Antibody Fv variants against CzrA

The target is the HTH-type transcriptional repressor CzrA from Peptoniphilaceae: MITIKDEEILFDLADLFKVFGDSTRLRIMNVLFSGPTSVGEIAEILDMSQSAISHQLKSLKGNNLVSSKRSGRSMYYELADDHVKTIFMTGLEHIKE

The starting Fv, numbered sequentially along each chain, is: VH: QVQLVQSGAEVKKPGSSVKVSCKASGGTSTIRGVSWVRQAPGQGLEYLGYIFISDGTTNYNEKFKGRVTITADKSTSTAYMELSSLRSEDTAVYYCARGGDNPYFGGGGGAVWGQGTMVTVSS VL: DVVMTQSPLSLPVTLGQPASISCRSSQSVENSDGEIFLNWFQQRPGQSPRRLIYKGSNRDSGVPDRFSGSGSGTDFTLKISRVEAEDVGVYYCMQYFDDPRTFGQGTKLEIK

A model of the two together, with the target as the first chain:
């Protein structure tokens, strides 16, 4: 049994879940679940403006949920690591129960 | 291929409301937003807002935020646009539009359009 | 709001000749990565708009190759290499770089 005793870690965990609690950010992460995707591609898939997508990507990146890589002239975004993917998938599994 | 079918033409009096429907059939429409655009007679196109049918998330053109309400019925894949406190200058054809079924083509929406709904506001 | 200014507003063209329509935005609709957030639409008389070009230069499926889009930053052009009778209608540019999405005033293309 694991008990989290450091209050700062619990607050950080709460902040992480607040980021997941936004429907637009979840839609972006779902697009990125399929692989690295540029701002323009995300905007196309979600039918949203470049500025709205770019704003959300900055928030996700600042919370370490996505990372960016340049390939050629374009910047591509992807989920930051396998832990982010696991959190997303575990949440989906719980909902489907 | 996705198709968008809108409700029929309406004639309304000033001060009343109108609700236009846009039913999506075919494709994977629940992820993409449905946009609403209007065109007054002899005039250009004007963006009103959009909705994601899956959870009802909306974004409005601030110009219309006090009078336009966009909703959806997920079970029928139908978006609705309601415009209240109608005036004669609201006489226009109202279109719904969205992206196509291929996520790798068609940015910014408008790959697929409904047939348009004429709303006439006259006393 | 991003203002989209088209020129000319009326474009009479001889059948078989080229046509060129300009669209200028009040701010860049190209991001720092070179991605362009501008579409072109055609509206034939009595019909719904039809998308021709997306992301500045990509033709939609089924759009003839005589249509091409180009430009960057704030200045964009739609070209028709050889105008045909079916090209009569009004052409609109639209930006989706920033909310709300905005259209140009339209360019009415006519055969003279």
């Amino acid at each position: 049994m694991i008990t989290i005793k450091d209050e700062e870690i619990l607050f950080d965990l709460a902040d992480l879940f607040k980021v997941f609690g936004d429907s637009t950010r979840l839609r972006i992460m779902n697009v990125l679940f399929s692989g690295p995707t540029s701002v323009g591609e995300i905007a196309e898939i979600l039918d949203m403006s470049q500025s709205a997508i770019s704003h959300q990507l900055k928030s996700l990146k600042g919370n370490n949920l996505v990372s960016s890589k340049r390939s050629g002239r374009s910047m591509y975004y992807e989920l930051a690591d396998d832990h982010v993917k696991t959190i997303f998938m575990t949440g989906l599994e719980h909902i489907k129960e | 291929q996705v198709q968008l079918v809108q409700s029929g033409a309406e004639v309304k009096k000033p001060g009343s409301s109108v609700k236009v429907s846009c039913k999506a059939s075919g494709g994977t429409s629940t992820i993409r937003g449905v946009s609403w655009v209007r065109q007054a007679p002899g005039q250009g196109l004007e963006y009103l807002g959009y909705i994601f049918i899956s959870d009802g998330t909306t974004n409005y053109n601030e110009k219309f935020k006090g009078r336009v309400t966009i909703t959806a019925d997920k079970s029928t894949s139908t978006a609705y646009m309601e415009l209240s406190s109608l005036r004669s200058e609201d006489t226009a054809v109202y279109y719904c539009a969205r992206g196509g079924d291929n996520p790798y083509f068609g940015g910014g929406g408008g790959a697929v359009w409904g047939q348009g709904t004429m709303v006439t506001v006259s006393s | 709001d991003v203002v989209m200014t088209q020129s000319p507003l009326s474009l009479p063209v001889t059948l078989g000749q080229p046509a060129s329509i300009s669209c200028r935005s009040s701010q860049s609709v190209e991001n720092s990565d070179g991605e362009i957030f501008l579409n072109w639409f055609q509206q034939r008389p009595g019909q719904s708009p039809r998308r021709l070009i997306y992301k500045g230069s990509n033709r939609d499926s089924g759009v003839p190759d005589r249509f091409s889009g180009s430009g960057s930053g704030t200045d964009f052009t739609l070209k028709i290499s050889r105008v045909e009778a079916e090209d009569v209608g009004v052409y609109y540019c639209m930006q989706y770089f920033d909310d709300p999405r905005t259209f140009g005033q339209g360019t009415k293309l006519e055969i003279k």

All structures and binding outcomes here come from computational prediction, not measurement.

Step 1 is H:D55W in CDR-H2 (H: and L: mark the binder's heavy and light chains, and target residues have no prefix). The aspartate hydrogen-bonds to S23 and forms a salt bridge with R27. The variant is far inferior by the score to the reference, meaning the best design so far, here the start. No reliable pose emerges. Tryptophan probably fails by removing the charge that pairs with R27 and adding bulk at a polar site.

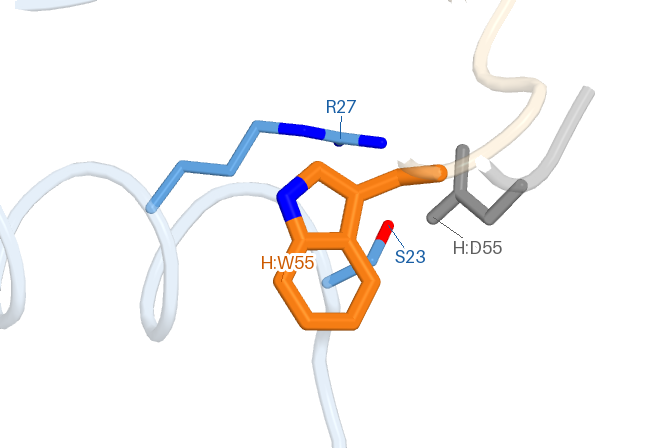
H:D55W laid onto the reference pose, with the old side chain gray, the new one orange and target residues S23 and R27 blue. In every panel, a dashed line is a polar contact in that particular model; the discussion ignores those that don't recur across predictions.

Step 2 makes the swap L:E35L in CDR-L1, where the glutamate hydrogen-bonds to S38 and the backbone of G40. It comes out behind in the prediction. The variant's placement is uncertain, but a leucine side chain can make neither bond, which is the likely cost.

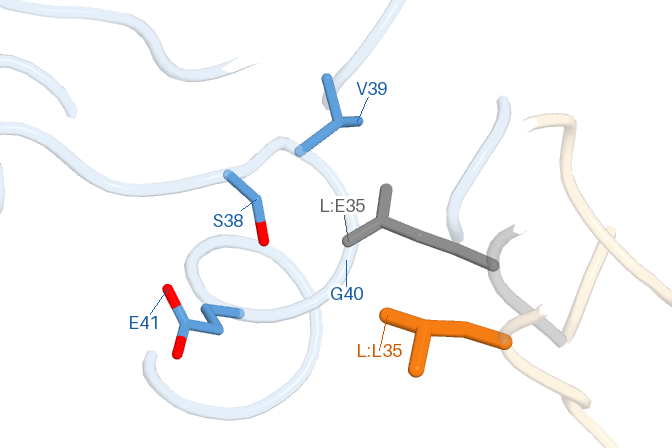
L:E35L beside target residues S38, V39, G40 and E41.

Step 3 tries L:F97N in CDR-L3. The phenylalanine rests against Q50, while its backbone hydrogen-bonds to Q50 and S51. The predicted effect is negative, and there is no dependable pose to inspect. Asparagine could in principle keep the backbone bonds, so the ring may matter for packing or for holding the loop in shape.

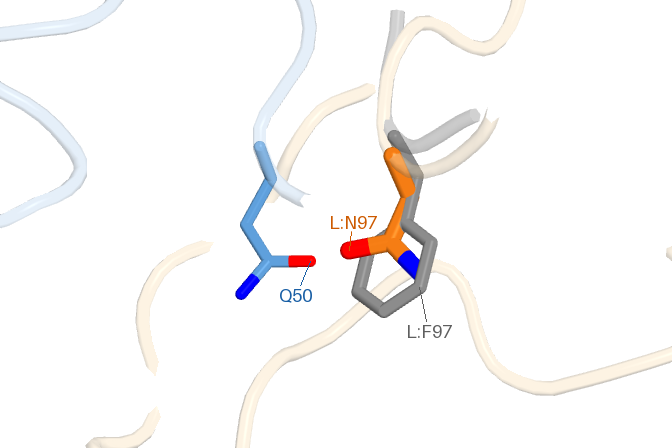
L:F97N with target residue Q50.

Step 4, H:S54Y, replaces a CDR-H2 serine that only grazes R27. This variant comes out far behind in the prediction and cannot be placed with confidence. There may be too little room for a ring next to the pairing of H:D55 with R27.

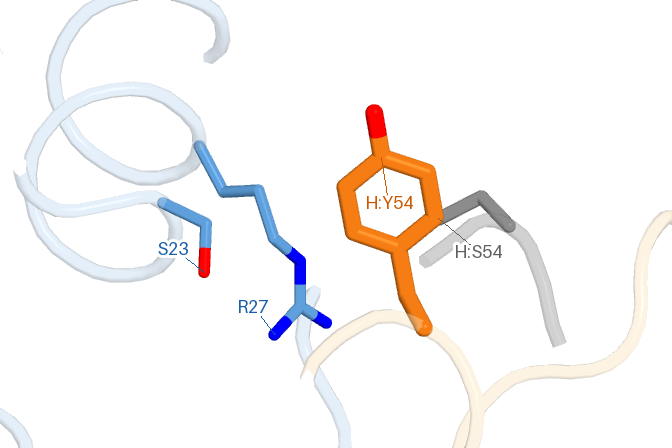
H:S54Y near target residues S23 and R27.

Step 5 is H:F105Y in CDR-H3, at a phenylalanine in marginal contact with E44. It is superior by the score and becomes the reference, so later steps carry H:Y105. The tyrosine still only brushes E44. Elsewhere, L:E35 gains packing against G40, and L:Y96 loses its backbone bond to Q50. A hydroxyl may suit this polar surface, but the contacts do not clearly explain the gain.

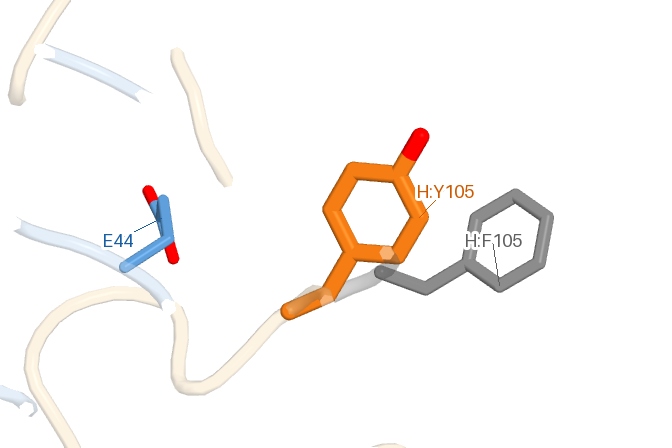
H:F105Y with target residue E44.

Step 6 makes the swap L:F37Y in CDR-L1, whose phenylalanine lies against G40, A43 and Q50. The predicted effect is strongly negative, with no trustworthy pose. The ring seems to fit closely over the small helical residues G40 and A43, where an added hydroxyl could clash or be buried without a partner.

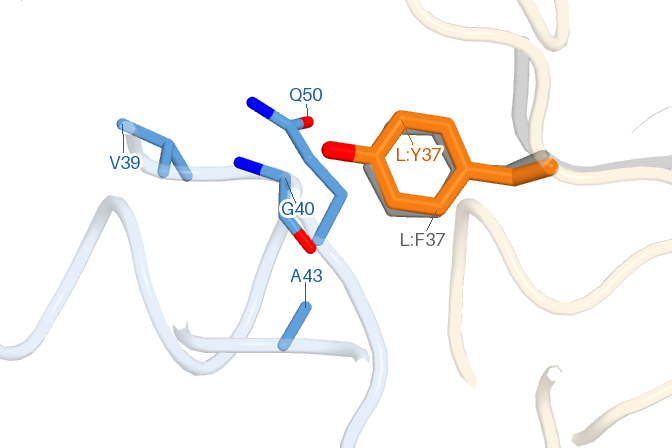
L:F37Y among target residues V39, G40, A43 and Q50.

Step 7 tries L:F37N, replacing the same ring over G40, A43 and Q50 with a small amide. The result is far inferior by the score, and its binding mode is unresolved. Asparagine probably gives up most of the packing. Taken with tyrosine, it suggests that the site needs a nonpolar group close to phenylalanine in size.

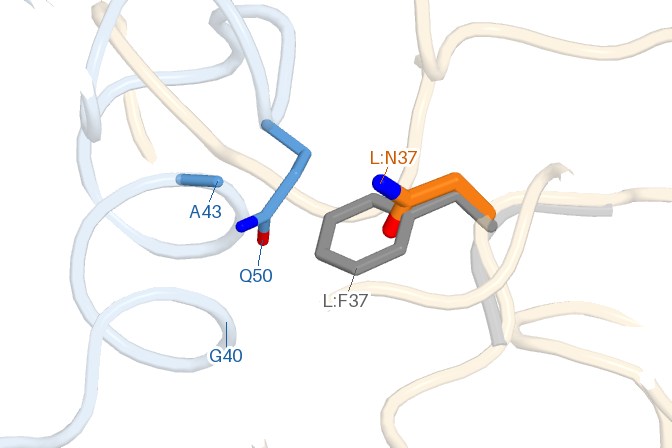
L:F37N laid onto the reference pose, with target residues G40, A43 and Q50.

Step 8 is L:D99R, at a CDR-L3 aspartate that hydrogen-bonds to S49. In the prediction it comes out far behind, and no convincing complex forms. A long, positive side chain is probably a poor substitute for a short acceptor next to the serine.

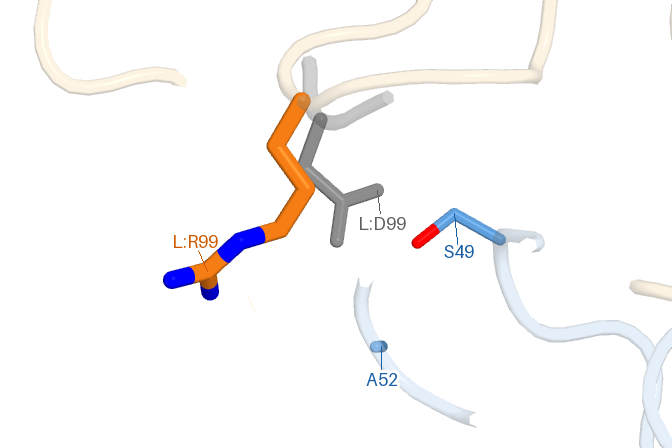
L:D99R laid onto the reference pose, with target residues S49 and A52.

Step 9, L:Y96F, removes the hydroxyl from a CDR-L3 tyrosine that hydrogen-bonds to E44 in the reference. The predicted effect is about neutral, and the swap is not kept. The phenylalanine meets A43 and makes a backbone bond with Q50. L:R51 gains a salt bridge to E44, L:Y54 packs against E44, and L:F37 reaches V39. However, H:R32, H:G106 and H:G107 lose hydrogen bonds to E44, so the gains and losses plausibly cancel.

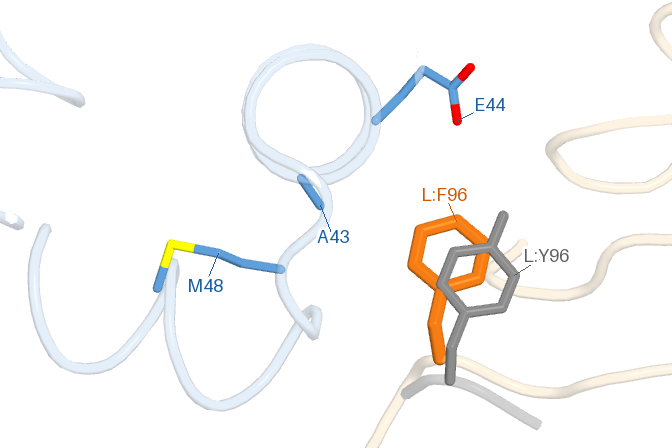
L:Y96F with target residues A43, E44 and M48.

Step 10 tries L:R101A in CDR-L3. The arginine forms a salt bridge with D47 and hydrogen-bonds to its backbone. By the score, the variant is far inferior. No pose is reliable, but alanine can supply neither interaction and probably leaves the acidic D47 short of a partner.

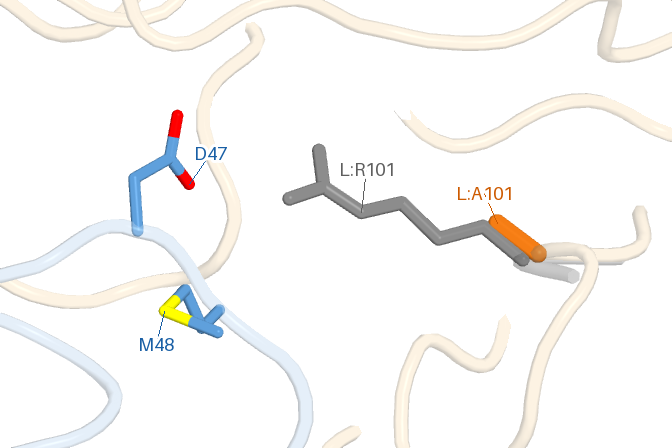
L:R101A laid onto the reference pose, with target residues D47 and M48.

Step 11 is H:G108L, within the glycine run of CDR-H3, at a residue that lightly touches E44 and D47. It comes out behind in the prediction. The leucine merely skims E44. L:E35 and L:F37 gain contacts with V39 and L:R51 bridges to E44, but hydrogen bonds disappear from H:G106 to E44, H:G109 to D47 and L:N31 to Q50. The side chain likely disturbs a loop that binds through its backbone.

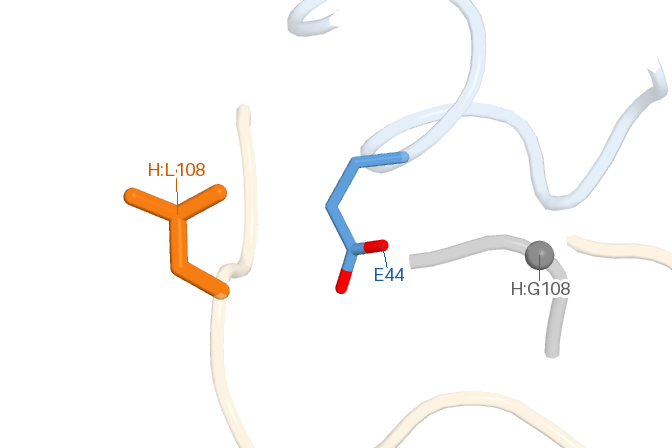
H:G108L with target residue E44, the old binder laid onto the new pose.

Step 12 makes the swap L:F97V, at the phenylalanine that leans on Q50 and bonds through its backbone to Q50 and S51. The predicted effect is negative. Valine still contacts Q50 and keeps the bonds to S51, and L:K55 gains a salt bridge to E44, but the backbone bond to Q50 is gone. As with asparagine, a smaller side chain may seat this loop less well.

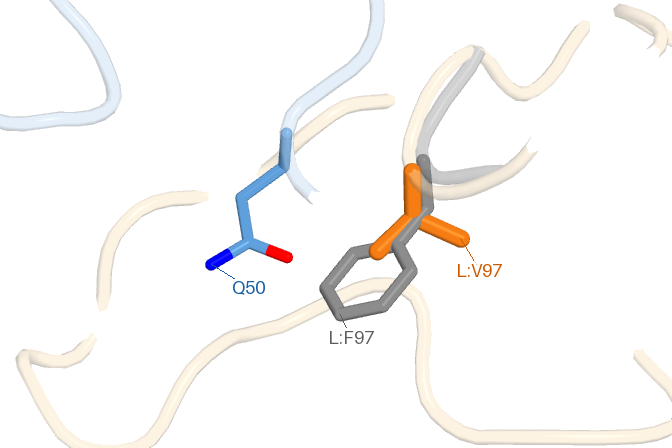
L:F97V with target residue Q50.

Step 13 is H:G33P in CDR-H1, where the glycine has only a glancing contact with D47. It comes out far ahead in the prediction, and the reference now carries H:P33 along with H:Y105. Both the proline and its neighbor H:R32 now pack against D47. The ring probably fills a gap and stiffens the loop in a useful shape.

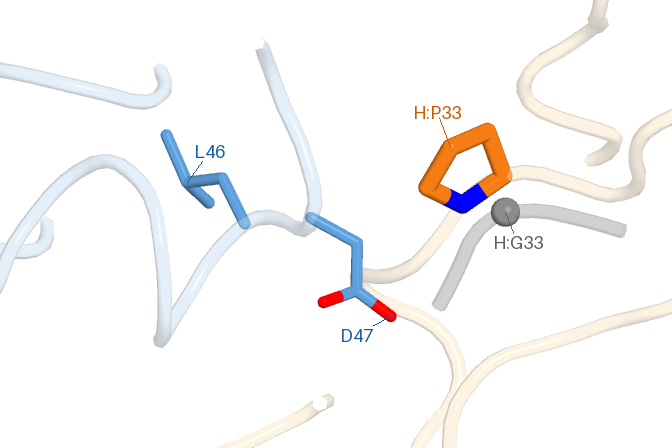
H:G33P beside target residues L46 and D47.

Step 14 tries L:D99H, at the aspartate that hydrogen-bonds to S49. The variant is inferior by the score. Histidine makes only faint contact with S49 and S51, and the bond is lost. Together with the arginine result, this points to a preference for a short, acidic acceptor.

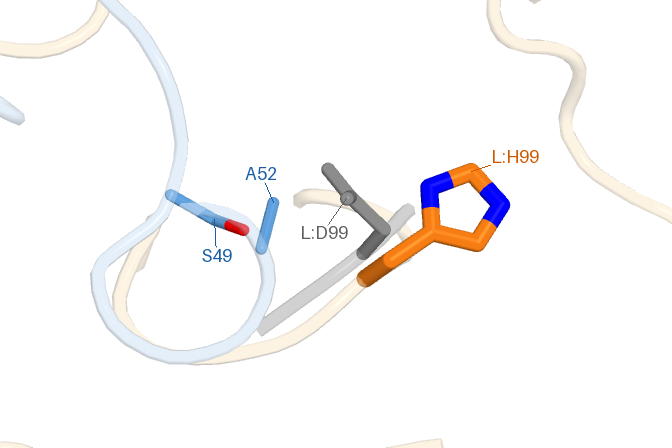
L:D99H near target residues S49 and A52.

Step 15, H:F52D, replaces a CDR-H2 ring that sits against R27 and M48. The predicted effect is strongly negative. The aspartate forms a salt bridge with R27 and H:Y104 gains contact with I45, but the ring's packing is lost, as are the H:R32 contact with D47 and a hydrogen bond from H:S54 to R27. The new charge pair apparently cannot repay the loss of nonpolar contact.

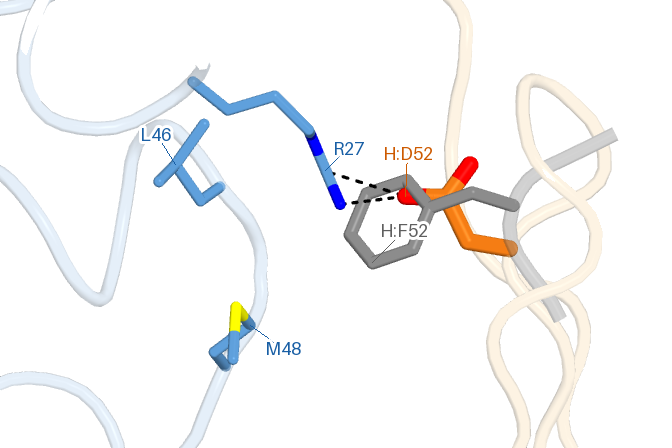
H:F52D with target residues R27, L46 and M48.

Step 16 is L:D98E, lengthening a CDR-L3 aspartate that hydrogen-bonds to S51. It is roughly level with the reference by the score and is not kept. Glutamate makes the same bond, which suggests room for either length.

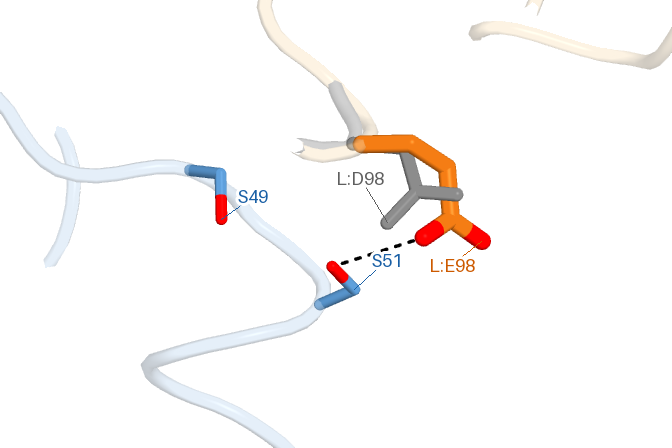
L:D98E beside target residues S49 and S51.

The best design overall carries H:F105Y and H:G33P. It is far superior to the start by the score, and its interface is predicted with moderate confidence. Its sequence is: VH: QVQLVQSGAEVKKPGSSVKVSCKASGGTSTIRPVSWVRQAPGQGLEYLGYIFISDGTTNYNEKFKGRVTITADKSTSTAYMELSSLRSEDTAVYYCARGGDNPYYGGGGGAVWGQGTMVTVSS VL: DVVMTQSPLSLPVTLGQPASISCRSSQSVENSDGEIFLNWFQQRPGQSPRRLIYKGSNRDSGVPDRFSGSGSGTDFTLKISRVEAEDVGVYYCMQYFDDPRTFGQGTKLEIK

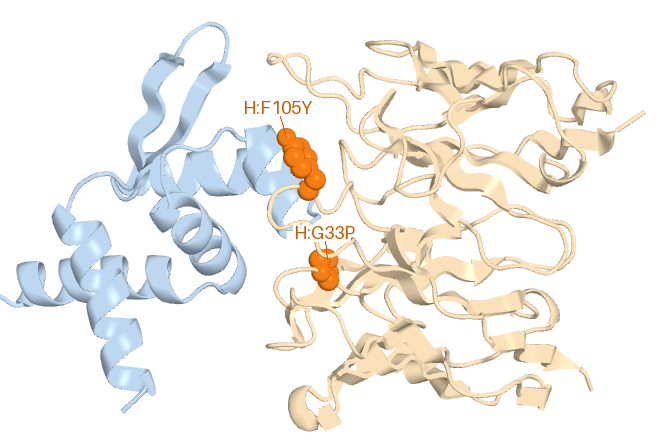
The whole final complex, with the target pale blue, the binder pale orange and the side chains from H:G33P and H:F105Y as orange spheres.

The predictions favor a binder that covers the CzrA stretch from G40 to S51 and also reaches S23 and R27. They favor matched charges, with aspartate at H:55 facing R27 and arginine at L:101 facing D47, although the final model shows only that arginine's bond to the D47 backbone. Acidic hydrogen-bond acceptors suit L:35 near G40, L:99 near S49 and L:98 near S51, where aspartate and glutamate score alike.

For packing, they favor phenylalanine at H:52 against R27 and M48, at L:37 over G40, A43 and Q50, and at L:97 against Q50. Proline is strongly preferred to glycine at H:33 beside D47. Tyrosine is preferred at H:105, which lies against E44 in the final model, while L:96 accepts tyrosine or phenylalanine. The glycines from H:106 to H:109 offer their backbone to E44 and D47.

The predictions argue against bulk at H:54 or H:108, a hydroxyl on the L:37 ring, smaller or polar replacements for the packing phenylalanines, and removing or reversing the charges at H:55, L:35, L:99 and L:101. A new salt bridge is not expected to improve binding if it costs the packing and backbone bonds already in place.